The target was the phosphate-specific transport system accessory protein PhoU, from Archaea.

Target sequence: MTRNKFEQQLAEIKKRLLSMGSLSEELIGLSVQSLKDQDEELAKKVIASDKQIDREYVNIEKKIMRTIAMQAPVAGDLRLLLTALKNATDIERLGDYAKDIAEIALRHKDEEYITKLINIPRMNEIALSMVQISLESFETEDADMARQVHPMDDEVDSLYDRTFRLLTTYILENPKNISQAFSLMLVARHLERVADHALNIANRTIYLKEGDIQYI

Starting minibinder sequence: SYEEEFEALVAELEDLVPELRELRDRRNASDDPEDRARISSQISIDAADGLETIADKYDVNERRRRR

Predicted complex (target, then binder):
Amino acid sequence: MTRNKFEQQLAEIKKRLLSMGSLSEELIGLSVQSLKDQDEELAKKVIASDKQIDREYVNIEKKIMRTIAMQAPVAGDLRLLLTALKNATDIERLGDYAKDIAEIALRHKDEEYITKLINIPRMNEIALSMVQISLESFETEDADMARQVHPMDDEVDSLYDRTFRLLTTYILENPKNISQAFSLMLVARHLERVADHALNIANRTIYLKEGDIQYI
Amino acid sequence: SYEEEFEALVAELEDLVPELRELRDRRNASDDPEDRARISSQISIDAADGLETIADKYDVNERRRRR
Repeated sequence: MTRNKFEQQLAEIKKRLLSMGSLSEELIGLSVQSLKDQDEELAKKVIASDKQIDREYVNIEKKIMRTIAMQAPVAGDLRLLLTALKNATDIERLGDYAKDIAEIALRHKDEEYITKLINIPRMNEIALSMVQISLESFETEDADMARQVHPMDDEVDSLYDRTFRLLTTYILENPKNISQAFSLMLVARHLERVADHALNIANRTIYLKEGDIQYI
Repeated sequence: SYEEEFEALVAELEDLVPELRELRDRRNASDDPEDRARISSQISIDAADGLETIADKYDVNERRRRR
């Protein structure tokens, strides 16, 4: 009976995805903290930690490939493994965003911020919750849980738009603000993309469960 | 170099600013609420288009630098 072996491998792949997701959430959270607190040591630590996510991605990819080769899954089982690989790809890119945010924190560590960083920490809080919910929804194959991500994405999009408009005001006020405002806009853009990756993961779970093509 | 590429993008953003400032000044001088709303919308559209283009170039530069 190969069915029990396949389900054991799938459960392990899902568990590793959740662990990889938790690591990415931690790194993004620390990157935003390093920006907010202008903490050079924390920013350098985040930059140095990016390799852990890359290693987990390679391990998950190898496990999926081995499962395909040894179990020869078909139809829904193959779609589930390929979905897990797409989800791992989304999580791996979150490490790049954490590194980029930490590098921005280093660039501006000795500058007085042109504005309070209120919207960016809020975007971070919501985006990381979306990552957690999306991965749990995939692990449990729960489309209703996955749908919770949709209104959260709307809120991140709203915060991004407000952040963009505020920074545009500072750019128009004084040319000295342009470099920092651009950097802060890039941070907000990275966090919006974290939310987009979480939305993709959630939508794949809905599609697997319900077959509605609008979720691919 | 990285610093040169980043500063080039900042310079592109600086080139966008005069046109946006002209729109802002025209909005602030208008007494017509509908005209003010139209110009505010145009500022948002032009800023979004320009900044998105510049941010896309940033993304390309970052991918080339590979980890």

All structures and all effects on binding described here were computed predictions, not measurements.

The first candidate made the substitutions L51→Q and E52→Q in the binder's second helix, and the calculation strongly disfavored it. In the starting design, L51 lay against target F164 and M185, while E52 formed a salt bridge with target R189. The variant could not be placed reliably, perhaps because the glutamines removed both a hydrophobic contact and a complementary charge.

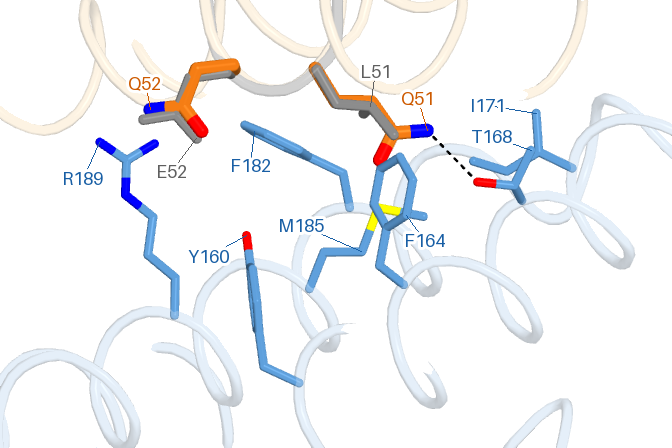
Binder L51→Q and E52→Q near target F164, M185 and R189, with old side chains gray, new ones orange and target residues blue. Here and below, any dashes link polar atoms that lie close in one sampled model; the text counts only contacts that most of the models share.

Y2→P and L13→R, in the first helix, were predicted to diminish binding sharply. Y2 had hydrogen-bonded to target R107, and L13 had rested on target I178 and F182. No dependable binding mode emerged; losing the tyrosine or pushing a charge into a hydrophobic patch could each have been responsible.

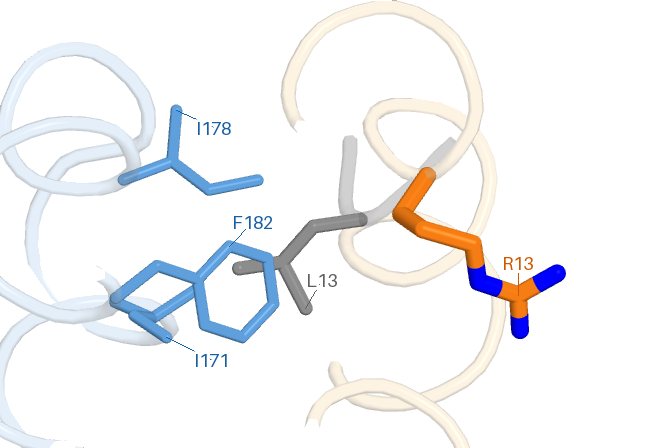
Binder L13→R beside target I171, I178 and F182.

Pairing I54→V with D59→L in the second helix was heavily disfavored. Valine still reached target F182, but leucine only grazed target R189 and R193, with which D59 had formed salt bridges. Those lost bridges seemed the likelier cause, although the substitutions were not separated.

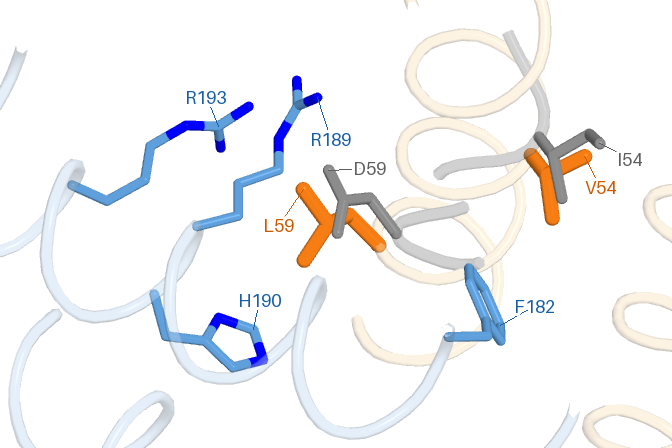
Binder I54→V and D59→L with target F182, R189, H190 and R193.

I39→L and E62→R, also in the second helix, were together predicted to boost binding. Position 39 made no persistent target contact with either side chain. E62 had sat close to the like charges of target D100 and E103, whereas arginine lay against D100, and binder Y58 gained a hydrogen bond to that same aspartate. Relief of repulsion was a plausible explanation. This candidate became the parent, the design on which subsequent substitutions were made.

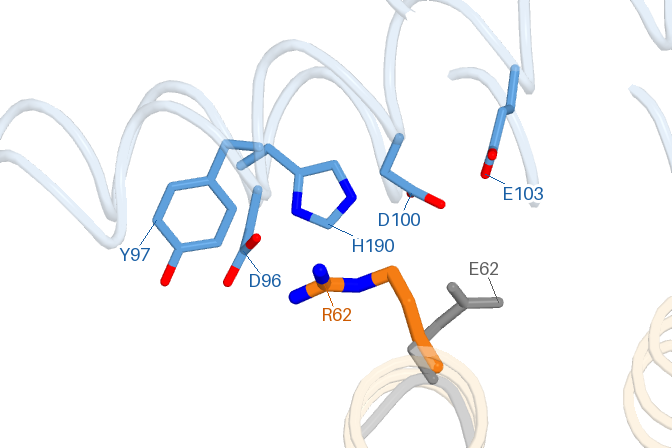
Binder E62→R among target D96, Y97, D100, E103 and H190.

The next candidate combined L13→H and R24→K in the first helix, and predicted binding fell steeply. In the parent, L13 contacted target I178 and F182, and R24 hydrogen-bonded to the backbone of target L172. A polar imidazole may have suited the leucine's site poorly, but the modelled complex was too uncertain to show what either new residue did.

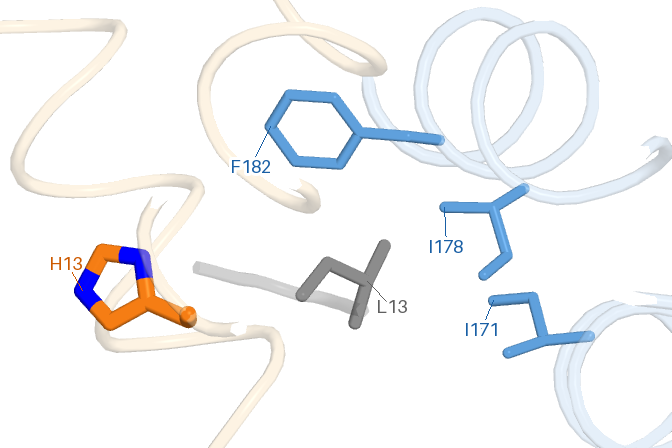
Binder L13→H, overlaid on the parent's pose, with target I171, I178 and F182.

On its own, L9→Y in the first helix was strongly disfavored. Tyrosine touched target F182 as leucine had, but binder Y58 lost its contact and hydrogen bond with target D100, which paired with binder R66 instead. The bulkier ring may have shifted how the two helices sat on the target.

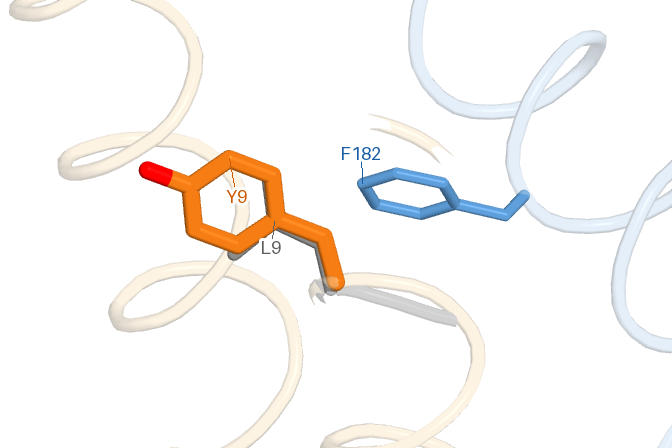
Binder L9→Y next to target F182.

D46→K in the second helix left predicted binding essentially unchanged. Neither side chain engaged the target consistently, which probably explained why a full charge reversal mattered so little. The parent kept D46.

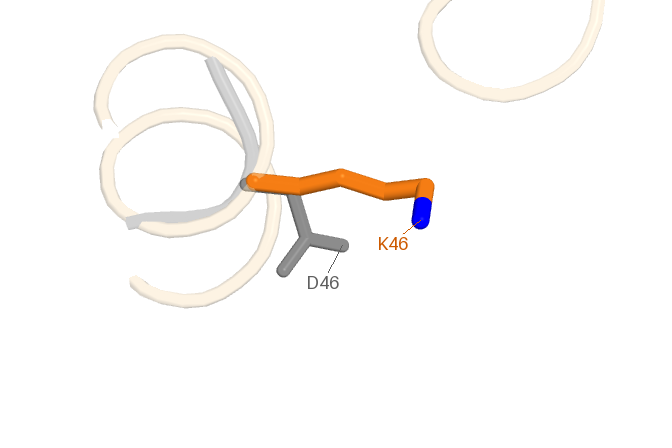
Binder D46→K, with no target residue near enough to be drawn.

Back in the first helix, L9→K was predicted to diminish binding. Lysine maintained contact with target F182, presumably through its aliphatic stem, yet binder Y58 and R62 both lost hold of target D100. The penalty was smaller than with tyrosine, but both replacements disturbed the same distant contact, suggesting that leucine's fit helped seat the binder as a whole.

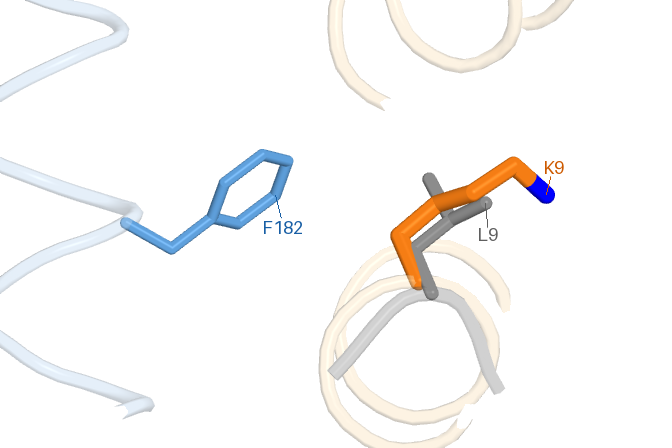
Binder L9→K next to target F182.

F6→Y in the first helix and A48→R in the second were jointly favored by the calculation. Tyrosine preserved the ring's contacts with target R107 and F182 and added hydrogen bonds to target S179, including its backbone, and S183. Arginine kept alanine's contact with target F164, extended to target Y160 and formed a salt bridge with target D161. Each added polar interactions without giving up existing packing, so either or both could have supplied the gain. This candidate became the parent.

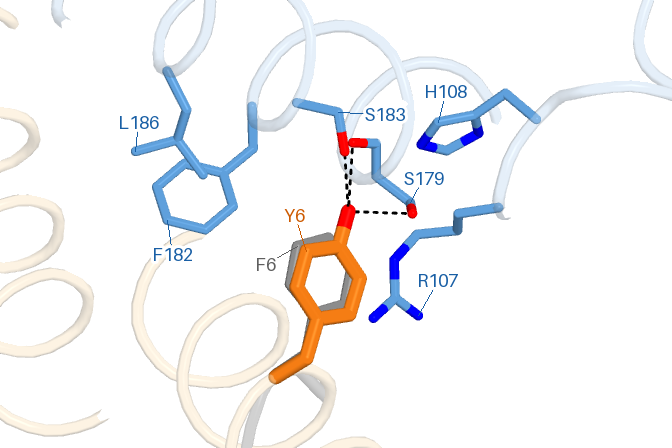
Binder F6→Y with target R107, S179, F182 and S183.

The calculation strongly disfavored A47→Q with Y58→T, both in the second helix. Position 47 traded its contact with target F164 for one with T168. Threonine still met target L186 and hydrogen-bonded to target R189, but the tyrosine's bond to target D100 was gone. Binder Y6, V10 and R62 also lost contacts, hinting at a broader loosening that could not be assigned to one substitution.

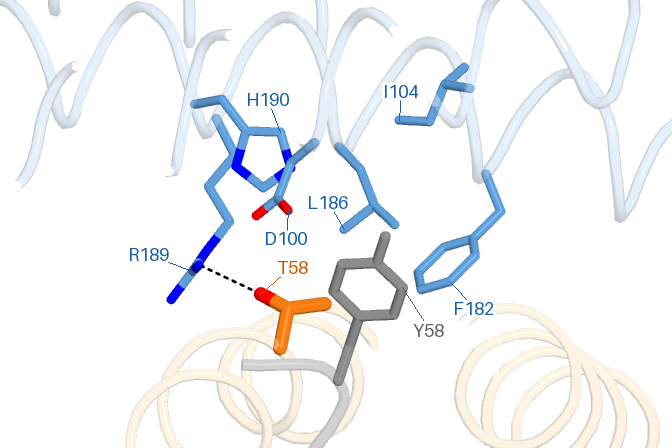
Binder Y58→T with target D100, F182, L186 and R189.

A single substitution in the second helix, D59→G, was predicted to diminish binding greatly. The salt bridges to target R189 and R193 vanished, and glycine offered no lasting contact in return. The binder's first helix also lost contacts with target S179 and F182. Glycine may have weakened its own helix, but the earlier leucine candidate had lost the same bridges, pointing to the carboxylate as the important feature.

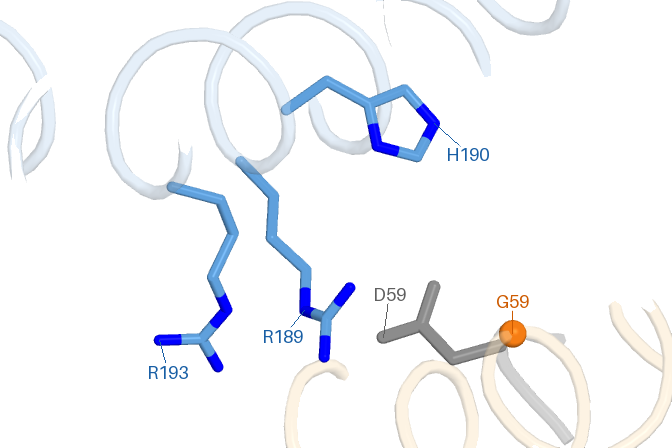
Binder D59→G opposite target R189, H190 and R193.

R48→N and E52→R, along the same helix, were disfavored by a wide margin. Asparagine retained contact with target F164 but no longer reached Y160 or D161. E52 had hydrogen-bonded to target Y160 and paired with target R189, whereas arginine put a positive charge beside R189. Both changes appeared to spoil charge complementarity, and binder Y58 lost its bond to target D100 as well.

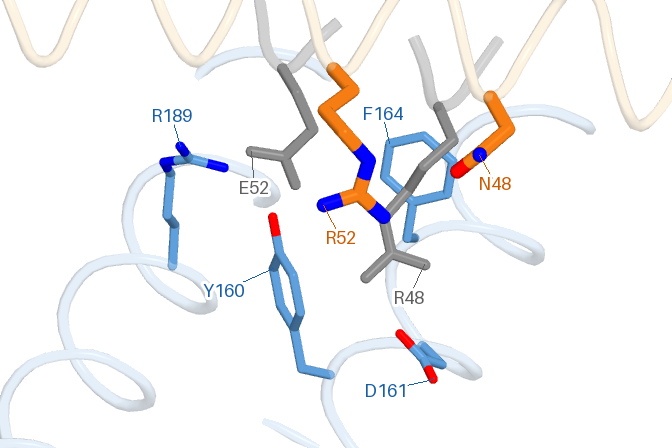
Binder R48→N and E52→R with target Y160, D161, F164 and R189.

With L13→N in the first helix and D56→S in the second, predicted binding dropped severely. The parent's L13 had covered target I178 and F182, and D56 had formed a salt bridge with target R189. As with the arginine and histidine candidates at position 13, no trustworthy pose resulted. That pattern suggested a need for a hydrophobic side chain there, though each case included a second substitution.

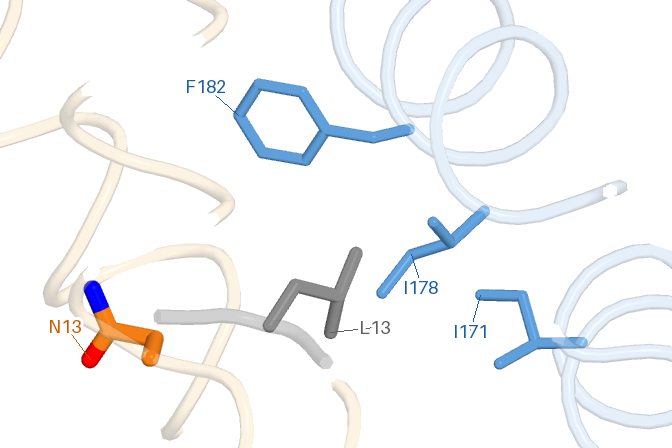
Binder L13→N beside target I171, I178 and F182.

The calculation was indifferent to E3→D in the first helix combined with I43→V in the second. Aspartate preserved the salt bridge to target R107, while valine brushed target L172 much as isoleucine had skimmed T168 and L172. Both shortened a side chain without altering its character, and neither was carried forward.

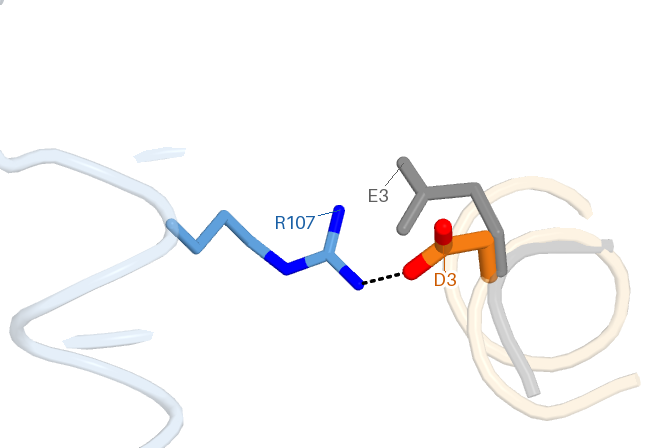
Binder E3→D with target R107.

L20→E and L51→E, one in each helix, were strongly disfavored. L20 had leaned on target L172, and L51 on target F164 and I171. The variant had no well-defined position on the target, consistent with the cost of burying carboxylates against nonpolar side chains.

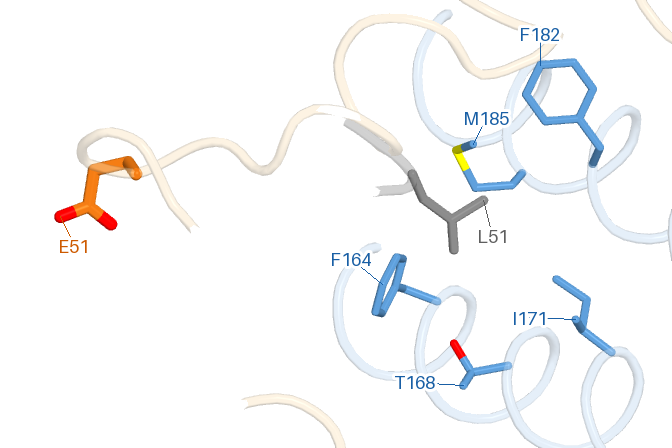
Binder L51→E, overlaid on the parent's pose, with target F164, I171 and M185.

A55→M in the second helix was predicted to boost binding. Alanine had contacted only target R189, whereas methionine also reached target F182, M185 and L186, and binder Y58 gained a contact with F182. The long, flexible side chain apparently filled hydrophobic space that a methyl group had left open. Here the gain belonged to one substitution, and the candidate became the parent.

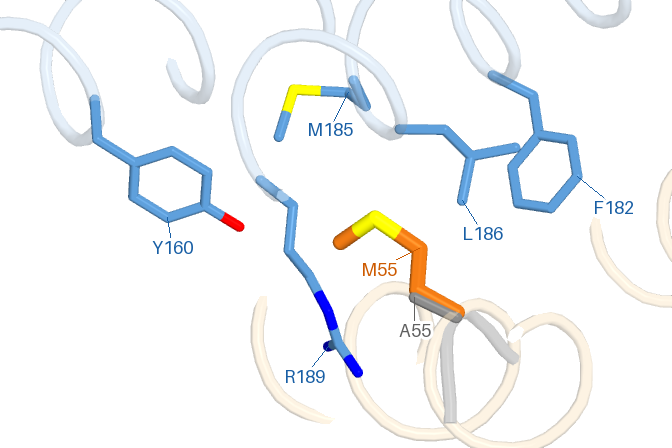
Binder A55→M with target F182, M185, L186 and R189.

E7→Q in the first helix made no appreciable difference to predicted binding. Both side chains had only glancing contact with target R107, so the charge seemed to contribute little. The parent kept E7.

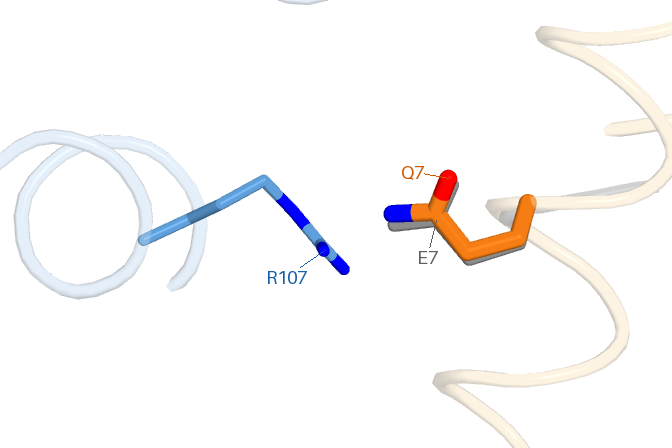
Binder E7→Q near target R107.

R21→V, further along the first helix, was neither favored nor disfavored. Valine gave up arginine's hydrogen bonds to the backbone of target L172 and E173 but stayed against L172, and binder M55 picked up a contact with target F164. Those bonds were apparently dispensable or compensated for, and the substitution was not retained.

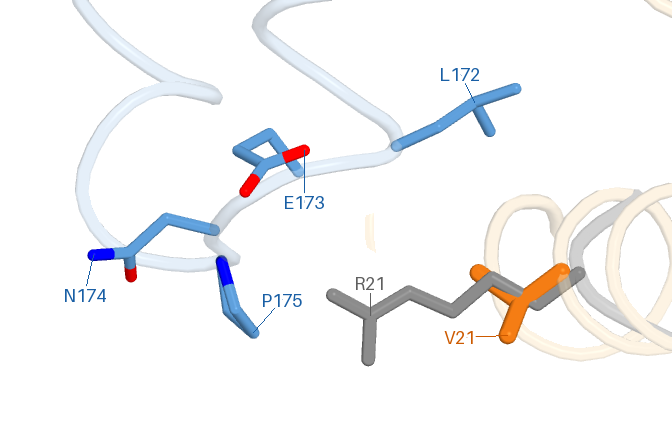
Binder R21→V with target L172, E173, N174 and P175.

The best design overall carried F6→Y, I39→L, A48→R, A55→M and E62→R. The calculation strongly favored it over the starting design, and its interface was modelled with confidence.

Final sequence: SYEEEYEALVAELEDLVPELRELRDRRNASDDPEDRARLSSQISIDARDGLETIMDKYDVNRRRRRR

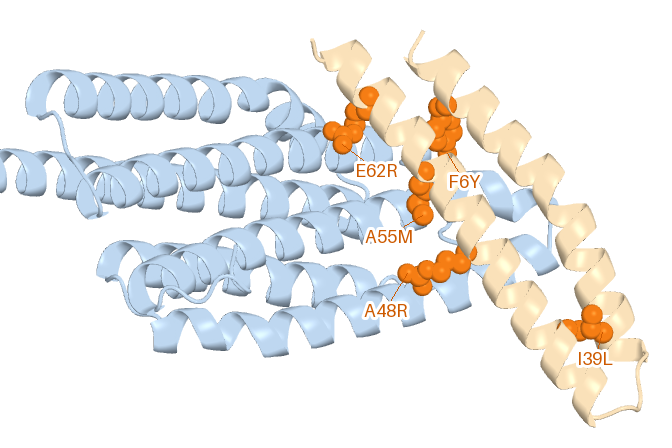
The whole final complex, with the target pale blue, the binder pale orange and side chains that differ from the start as orange spheres.

Taken together, the predictions favored a binder with a hydrophobic center laid over target F164, I171, I178, F182, M185 and L186. Leucines at binder positions 9, 13 and 51 served that surface, along with I54 and the longer reach of methionine at 55. Around this center, the favored designs had side chains that could both pack and make polar bonds: tyrosine at 6 for target S179 and S183, tyrosine at 58 for target D100, and arginine at 48 for target F164 and D161. The evidence for these came from paired substitutions.

The predictions also favored matched charges, with acidic residues at binder 59, and probably 52 and 56, facing the basic patch of target R189 and R193, and arginine rather than glutamate at 62 near target D100. The changes to avoid were tyrosine or lysine at binder 9, loss of the aspartate at 59 and, judging from the paired candidates, polar or charged residues at 13, 20 and 51 or a positive charge at 52. Binder positions 3, 7, 21, 43 and 46 tolerated the substitutions tried, with little predicted effect on binding.